The binder covers a mostly helical face of an HPt domain-containing protein from Leeuwenhoekiella, where aromatic and aliphatic side chains lie among lysines, histidines and acidic residues.

Target sequence: MNSPNLNYVDDLAGDDEKFRSQFIAILKKELPLEIELYRRYMEQEHWKSAAESVHKMKHKLGIAGMDEAYEIAILYEEELKTGAKTSQIAFERELNRLSDFVNDL

Starting minibinder, 82 residues: DEEEEEEYDEAVESYKKGLKKIKNLDVYKRMLRFAERYVDDYEEEEEEAEEEGEASVPPDFLMFILKNIVKILKELIAEEEQ

Modelled complex:
């Protein structure tokens, strides 16, 4: 499974350091907020709202080069729409990996 | 809310200036393919929500930026192919 990386962000940024920094700042700002919302929705058993949070987080997984985690998130989002959570442990493991990576940037 | 819109507009202008400096058609096309992957997924979700009579997932700042990058890249590709 791919480790988190900024290869896609670097492709988008090219040599533009300001663009790269702004993109990283977006990740650092949005990811913790979305993780907090996700955890709250799961605790409340608000499955559709949790799926919305997973939807936004899957894009961040994809942008961080975590292609397999992106596919896990696609499956998990659909599971949550029906109240299933078979992929929860796998998804949350990948989410923790992304969170650690973003925190160290 | 007006402060957020100004912040968003400034970010879009900054990205546009950076993208224009690249001046490389192959790079633009690769970036477009990457960004479109996520924008298309988001827009499909909006259509499905509307068909079901539900509110769509609101775009976050990341998605707002990606949608604008797609628009800019399409313009730059069209200019380079002329």
């Amino acid at each position: 499974m791919n480790s988190p990386n900024l290869n896609y962000v670097d492709d988008l940024a090219g040599d533009d350091e300001k663009f790269r920094s702004q993109f990283i700042a977006i990740l650092k700002k949005e990811l913790p907020l979305e993780i907090e919302l996700y955890r709250r929705y799961m605790e409340q058993e608000h499955w559709k709202s949790a799926a919305e949070s997973v939807h936004k987080m899957k894009h961040k997984l994809g942008i961080a080069g975590m292609d397999e985690a992106y596919e896990i998130a696609i499956l998990y989002e659909e599971e949550l729409k029906t109240g299933a959570k078979t992929s929860q442990i796998a998804f949350e493991r990948e989410l923790n990996r992304l969170s650690d990576f973003v925190n160290d940037l | 809310d007006e402060e957020e819109e100004e912040e968003y507009d400034e970010a879009v202008e900054s990205y546009k200036k950076g993208l224009k400096k690249i001046k490389n058609l192959d790079v633009y096309k690769r970036m477009l393919r990457f960004a479109e992957r996520y924008v298309d997924d988001y827009e499909e979700e909006e259509e499905e929500a509307e068909e079901e009579g539900e509110a769509s997932v609101p775009p976050d700042f990341l998605m707002f930026i990606l949608k604008n990058i797609v628009k800019i890249l399409k313009e730059l590709i069209a200019e380079e192919e002329q």

All structures and effects on binding described here are computed predictions, with none measured in a laboratory. Each variant carries mutations in the binder and is compared with its parent, the best design so far.

Q: Phe34, in helix 2, packs against target Tyr8, Leu12 and Ile63. Is the Phe34 to Ile variant predicted to bind more strongly than the parent?

A: Yes, far more strongly, and it becomes the parent. Ile34 contacts target Tyr8, Asp11 and Leu12 and makes a backbone hydrogen bond to Tyr8. The smaller side chain may let the helix settle better, outweighing two salt bridges lost elsewhere.

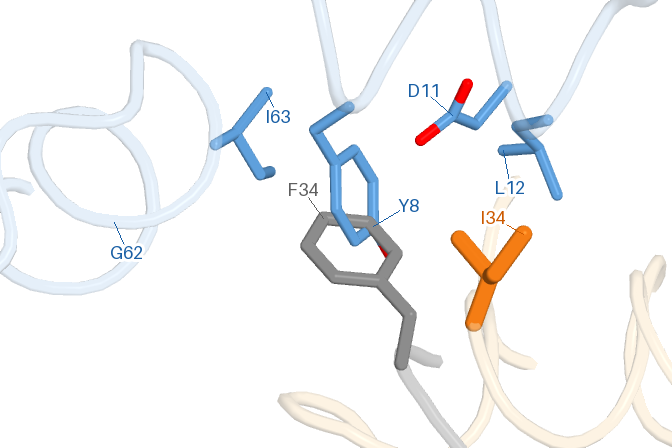
Phe34 to Ile, with the old side chain gray, the new one orange, and target Tyr8, Asp11, Leu12 and Ile63 blue. In every panel, a dashed line is a polar contact in that particular model; the discussion ignores those that don't recur across predictions.

Q: Loop residue Asp60 forms a salt bridge with target Lys60 and lies against the like-charged Glu30. Does Asp60 to Glu improve predicted binding, or is it a liability?

A: It's a large liability, leaving no reliable bound arrangement. Since the charge is unchanged, the extra length may fit poorly between those target residues.

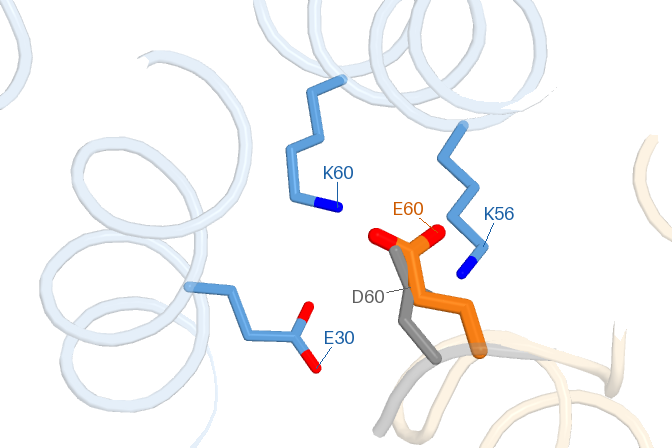
Asp60 to Glu, overlaid on the parent's pose, beside target Glu30, Lys56 and Lys60.

Q: Tyr15, in helix 1, touches target Phe19 and Gln22 and hydrogen-bonds to the backbone of Phe19 and Phe23. True or false: Tyr15 to Thr loosens predicted binding.

A: True, greatly, and the binder cannot be placed with confidence. Threonine keeps a hydroxyl but probably lacks the ring's reach and packing surface.

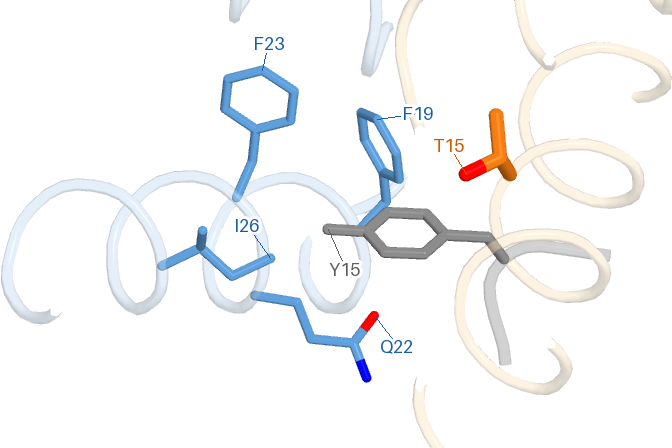
Tyr15 to Thr, with target Phe19, Gln22, Phe23 and Ile26.

Q: Leu66, in helix 3, rests on target Phe23. Is the Leu66 to Tyr variant a stronger predicted binder than the parent?

A: No, far weaker, with its position on the target uncertain. A bulky ring with a polar tip may not fit this hydrophobic spot.

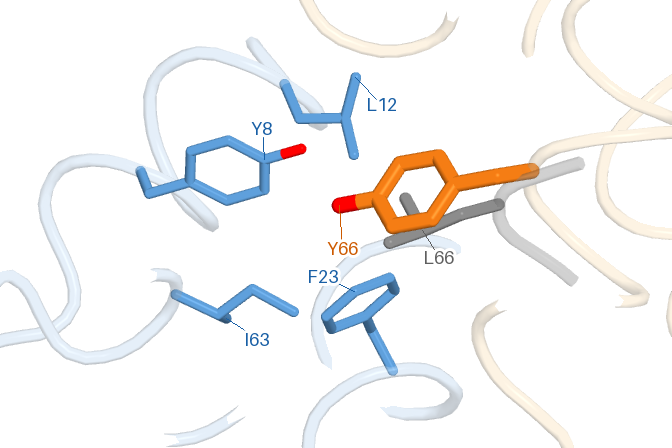
Leu66 to Tyr, overlaid on the parent's pose, near target Tyr8, Leu12, Phe23 and Ile63.

Q: In helix 2, Tyr38 contacts target Tyr8, His59, Gly62, Ile63 and Tyr70, hydrogen-bonding to Gly62's backbone, while Tyr42 touches target His59. In helix 3, Ile65 meets target Ile26. Do Tyr38 to Phe, Tyr42 to Phe and Ile65 to Met together help or hurt?

A: They improve predicted binding and are carried forward. In a shifted pose, Phe38 lacks the hydrogen bond, Phe42 has no consistent contact, and Met65 spreads across target Phe19, Gln22, Phe23 and Ile26. Flexible methionine may suit that patch, but no single mutation can be credited.

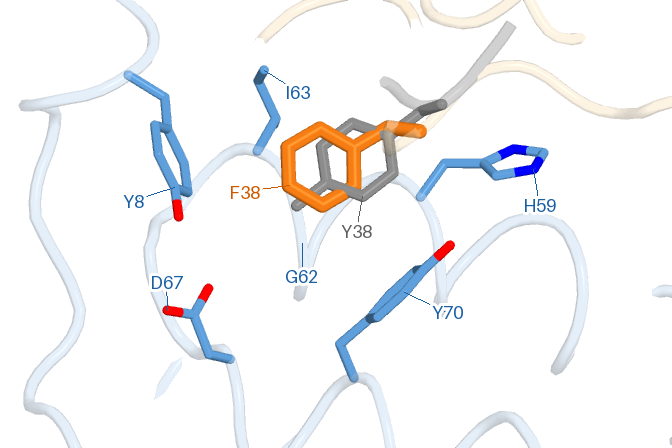
Tyr38 to Phe, with target Tyr8, His59, Gly62, Ile63 and Tyr70.

Q: Phe61, in helix 3, lies on target Ile26, and its backbone hydrogen-bonds to target Glu30. True or false: the Phe61 to Trp variant is predicted to bind less tightly.

A: False; modelled binding is roughly equal, and the parent stays. The binder adopts a different pose, with Trp61 against target Lys18, Phe19 and Gln22, perhaps trading one set of contacts for a comparable one.

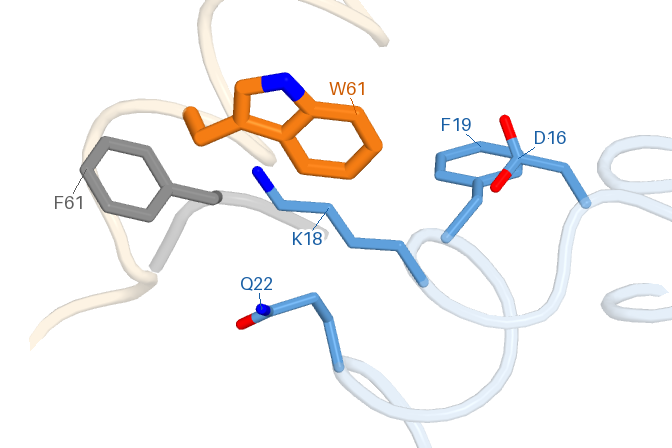
Phe61 to Trp, with the parent overlaid on the new pose, near target Lys18, Phe19 and Gln22.

Q: Tyr15 now touches target Phe19 and hydrogen-bonds to the backbone of target Leu12. Does Tyr15 to Leu give a stronger predicted binder?

A: No, a far weaker one, without a dependable pose. Leucine is hydrophobic, so the missing ring or hydroxyl is the likely cause.

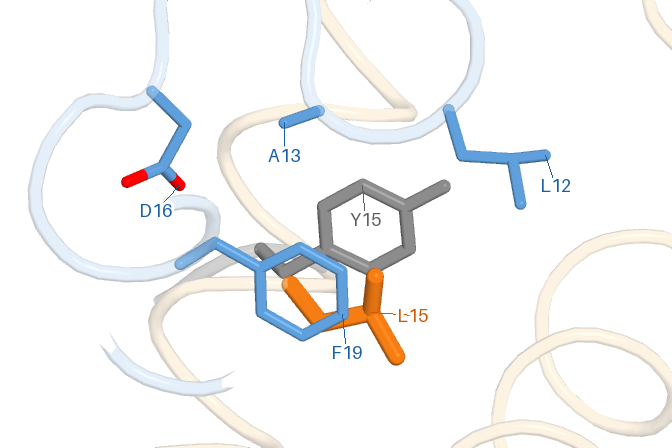
Tyr15 to Leu, overlaid on the parent's pose, beside target Leu12 and Phe19.

Q: With Tyr15 making those same contacts, is Tyr15 to Val an improvement or a liability?

A: It's a severe predicted liability, and no convincing complex emerges. Like threonine and leucine, valine probably cannot both pack against the target and reach its backbone with a hydrogen bond.

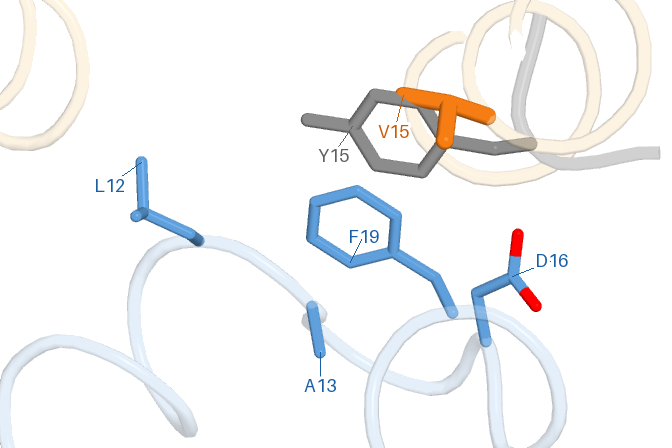
Tyr15 to Val, with target Leu12, Ala13, Asp16 and Phe19.

Q: Leu62, in helix 3, nestles among target Phe23, His59, Lys60 and Ile63. True or false: Leu62 to Phe weakens predicted binding.

A: True, it is expected to bind less tightly. Phe62 adds target Ile26 and Leu27 to its contacts, but binder Arg30 loses a salt bridge and binder Pro58 a backbone hydrogen bond. The larger ring may disturb the fit elsewhere.

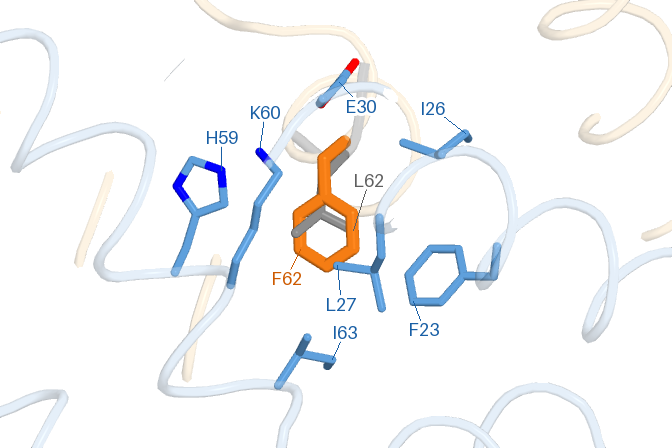
Leu62 to Phe, among target Phe23, Ile26, Leu27, His59, Lys60 and Ile63.

Q: In helix 1, Glu4 pairs with target Lys29 and Ser14 grazes target Asp16; Asp41, in helix 2, has no regular partner. Do Glu4 to Leu, Ser14 to Thr and Asp41 to Glu make a stronger predicted binder?

A: Yes, stronger, and this is the new parent. Leu4 lies against target Ile26 and Lys29, while binder Glu3 and Glu7 take over pairing with that lysine. Thr14 touches target Lys18 and Phe19 and hydrogen-bonds to Gln22. Glu41 forms a salt bridge with target Lys58 and a hydrogen bond with Tyr70. Any of the three could contribute.

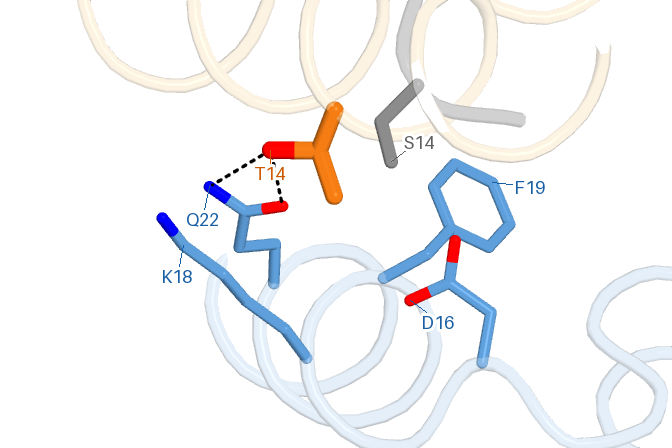
Ser14 to Thr, with target Asp16, Lys18, Phe19 and Gln22.

Q: In the loops, Asn24 makes no lasting contact and Val57 touches target Glu52 and Lys56; Ile69, in helix 3, meets target Phe19. Do Asn24 to Asp, Val57 to Ile and Ile69 to Met help or hurt?

A: Neither; they are predicted to be neutral and are not kept. The pose shifts, Ile57 moves to target His55, Met69 touches target Leu12 and Phe19, and Asp24 remains unengaged. Gains and losses elsewhere may cancel.

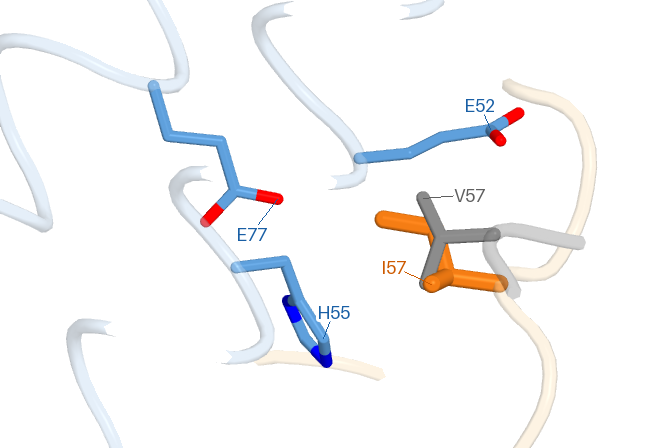
Val57 to Ile, with the parent overlaid on the new pose, near target Glu52, His55 and Glu77.

Q: Phe38, in helix 2, sits against target Tyr8, Gly62 and Ile63. True or false: the Phe38 to Pro variant is predicted to bind less tightly.

A: False; modelled binding is tighter, and proline is kept. Pro38 still touches target Tyr8 and Ile63, while binder Val57 gains target His55 and binder Met65 gains target Ile26. Proline usually strains a helix, but its compact ring may permit a closer fit here.

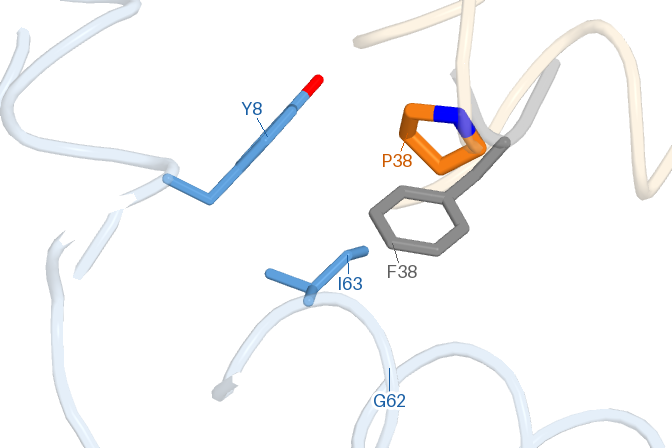
Phe38 to Pro, with target Tyr8, Gly62 and Ile63.

Q: Tyr15 contacts target Leu12 and Phe19, and Ala35, in helix 2, makes a backbone hydrogen bond to target Tyr8. Leu62 contacts target Phe23, Ile26, Glu30 and Lys60. Do Tyr15 to Glu, Ala35 to Gly and Leu62 to Val strengthen predicted binding?

A: No, it is far weaker, with no trustworthy pose. Losing Tyr15 could suffice, given the earlier variants, though glycine may also loosen the helix and valine may leave a gap.

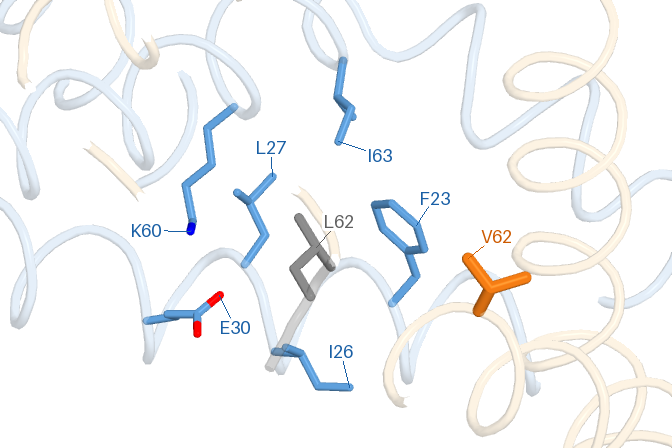
Leu62 to Val, overlaid on the parent's pose, near target Phe23, Ile26, Glu30 and Lys60.

Q: Phe42, in helix 2, now leans on target His59. Does Phe42 to Gln improve predicted binding, or is it a liability?

A: It's a large liability. Gln42 only brushes target His59, and binder Ala11 and Thr14 lose their packing against target Phe19. The aromatic ring probably braces the wider interface.

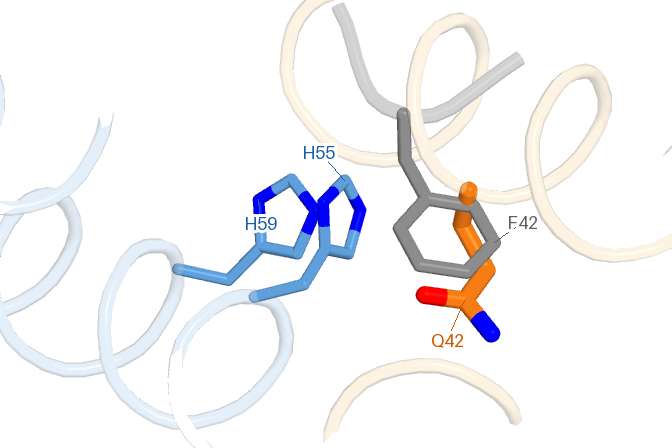
Phe42 to Gln, with target His55 and His59.

Q: In helix 1, Leu4 touches target Ile26, Lys29 and Glu30, and Ala11 touches target Phe19 and Gln22. Leu62 still packs against target Phe23, Ile26 and Lys60. True or false: Leu4 to Ser, Ala11 to Gln and Leu62 to Val together loosen predicted binding.

A: True, by a wide margin, and the placement becomes uncertain. Shrinking two leucines may remove packing while glutamine crowds a close approach, but these effects cannot be separated.

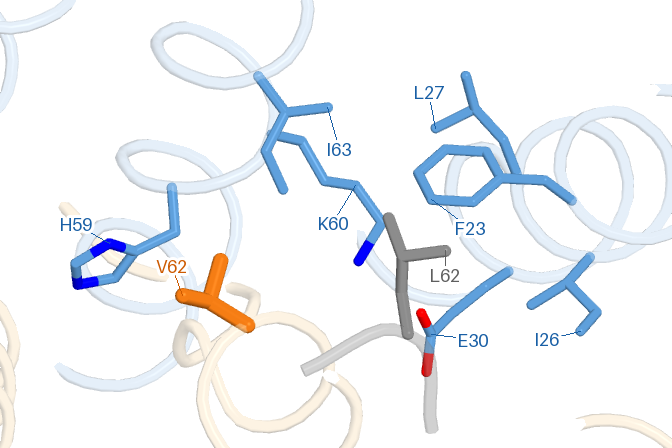
Leu62 to Val, overlaid on the parent's pose, among target Phe23, Ile26, His59 and Lys60.

Q: Asp1, at the binder's tip, skims target Leu33; Glu7, in helix 1, pairs with target Lys29; and Phe61's backbone hydrogen-bonds to target Glu30. Do Asp1 to Ser, Glu7 to Asp and Phe61 to Trp give a stronger predicted binder?

A: No, far weaker, with no well-defined complex. Aspartate may fall short of the lysine, and tryptophan, though neutral in an earlier parent, may be less tolerated here.

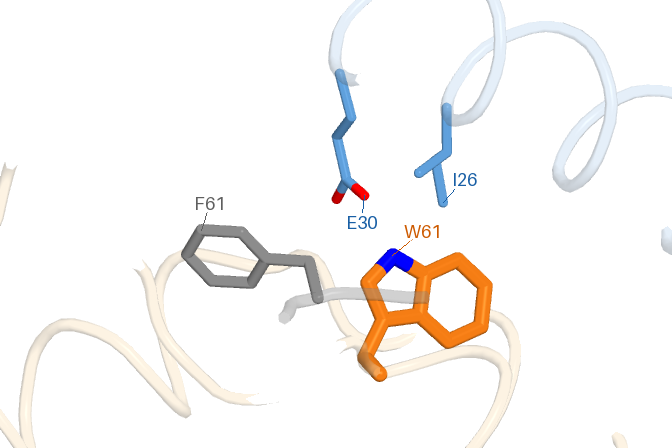
Phe61 to Trp, with target Ile26 and Glu30.

The best design overall is the Phe38 to Pro variant, predicted to bind far better than the start. Its accumulated changes are Glu4 to Leu, Ser14 to Thr, Phe34 to Ile, Tyr38 to Pro, Asp41 to Glu, Tyr42 to Phe and Ile65 to Met.

Final sequence: DEELEEEYDEAVETYKKGLKKIKNLDVYKRMLRIAERPVDEFEEEEEEAEEEGEASVPPDFLMFMLKNIVKILKELIAEEEQ

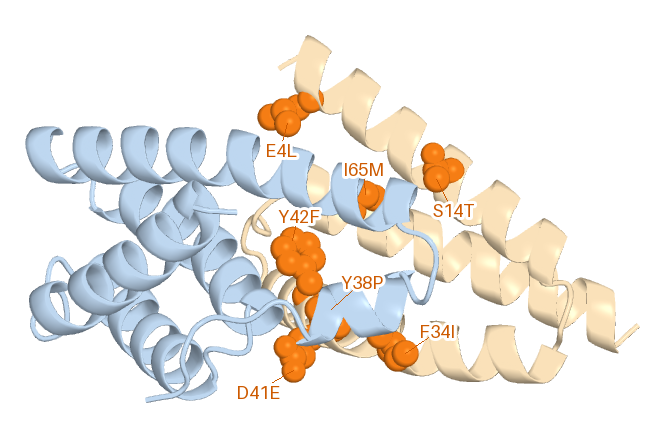
The final complex, with the target pale blue, the binder pale orange, and side chains that differ from the start as orange spheres.

The predictions favor hydrophobic side chains of closely matched size. Around target Tyr8, Leu12 and Ile63, compact Ile34 and Pro38 do better than phenylalanine. Around target Phe23 and Ile26, they favor leucine at binder position 62, with Met65 and Leu4 supported only as parts of combined changes. Aromatic rings are preferred at Tyr15, which covers target Phe19 and hydrogen-bonds to the target backbone, and at Phe42, against target His59.

Around this core, the favored design sets Thr14 beside target Gln22 and acidic side chains against target Lys29, Lys58 and Lys60. The predictions argue against replacing Tyr15 with a smaller, nonaromatic residue, putting glutamine at binder position 42, lengthening Asp60, or swapping Leu62 or Leu66 for an aromatic ring.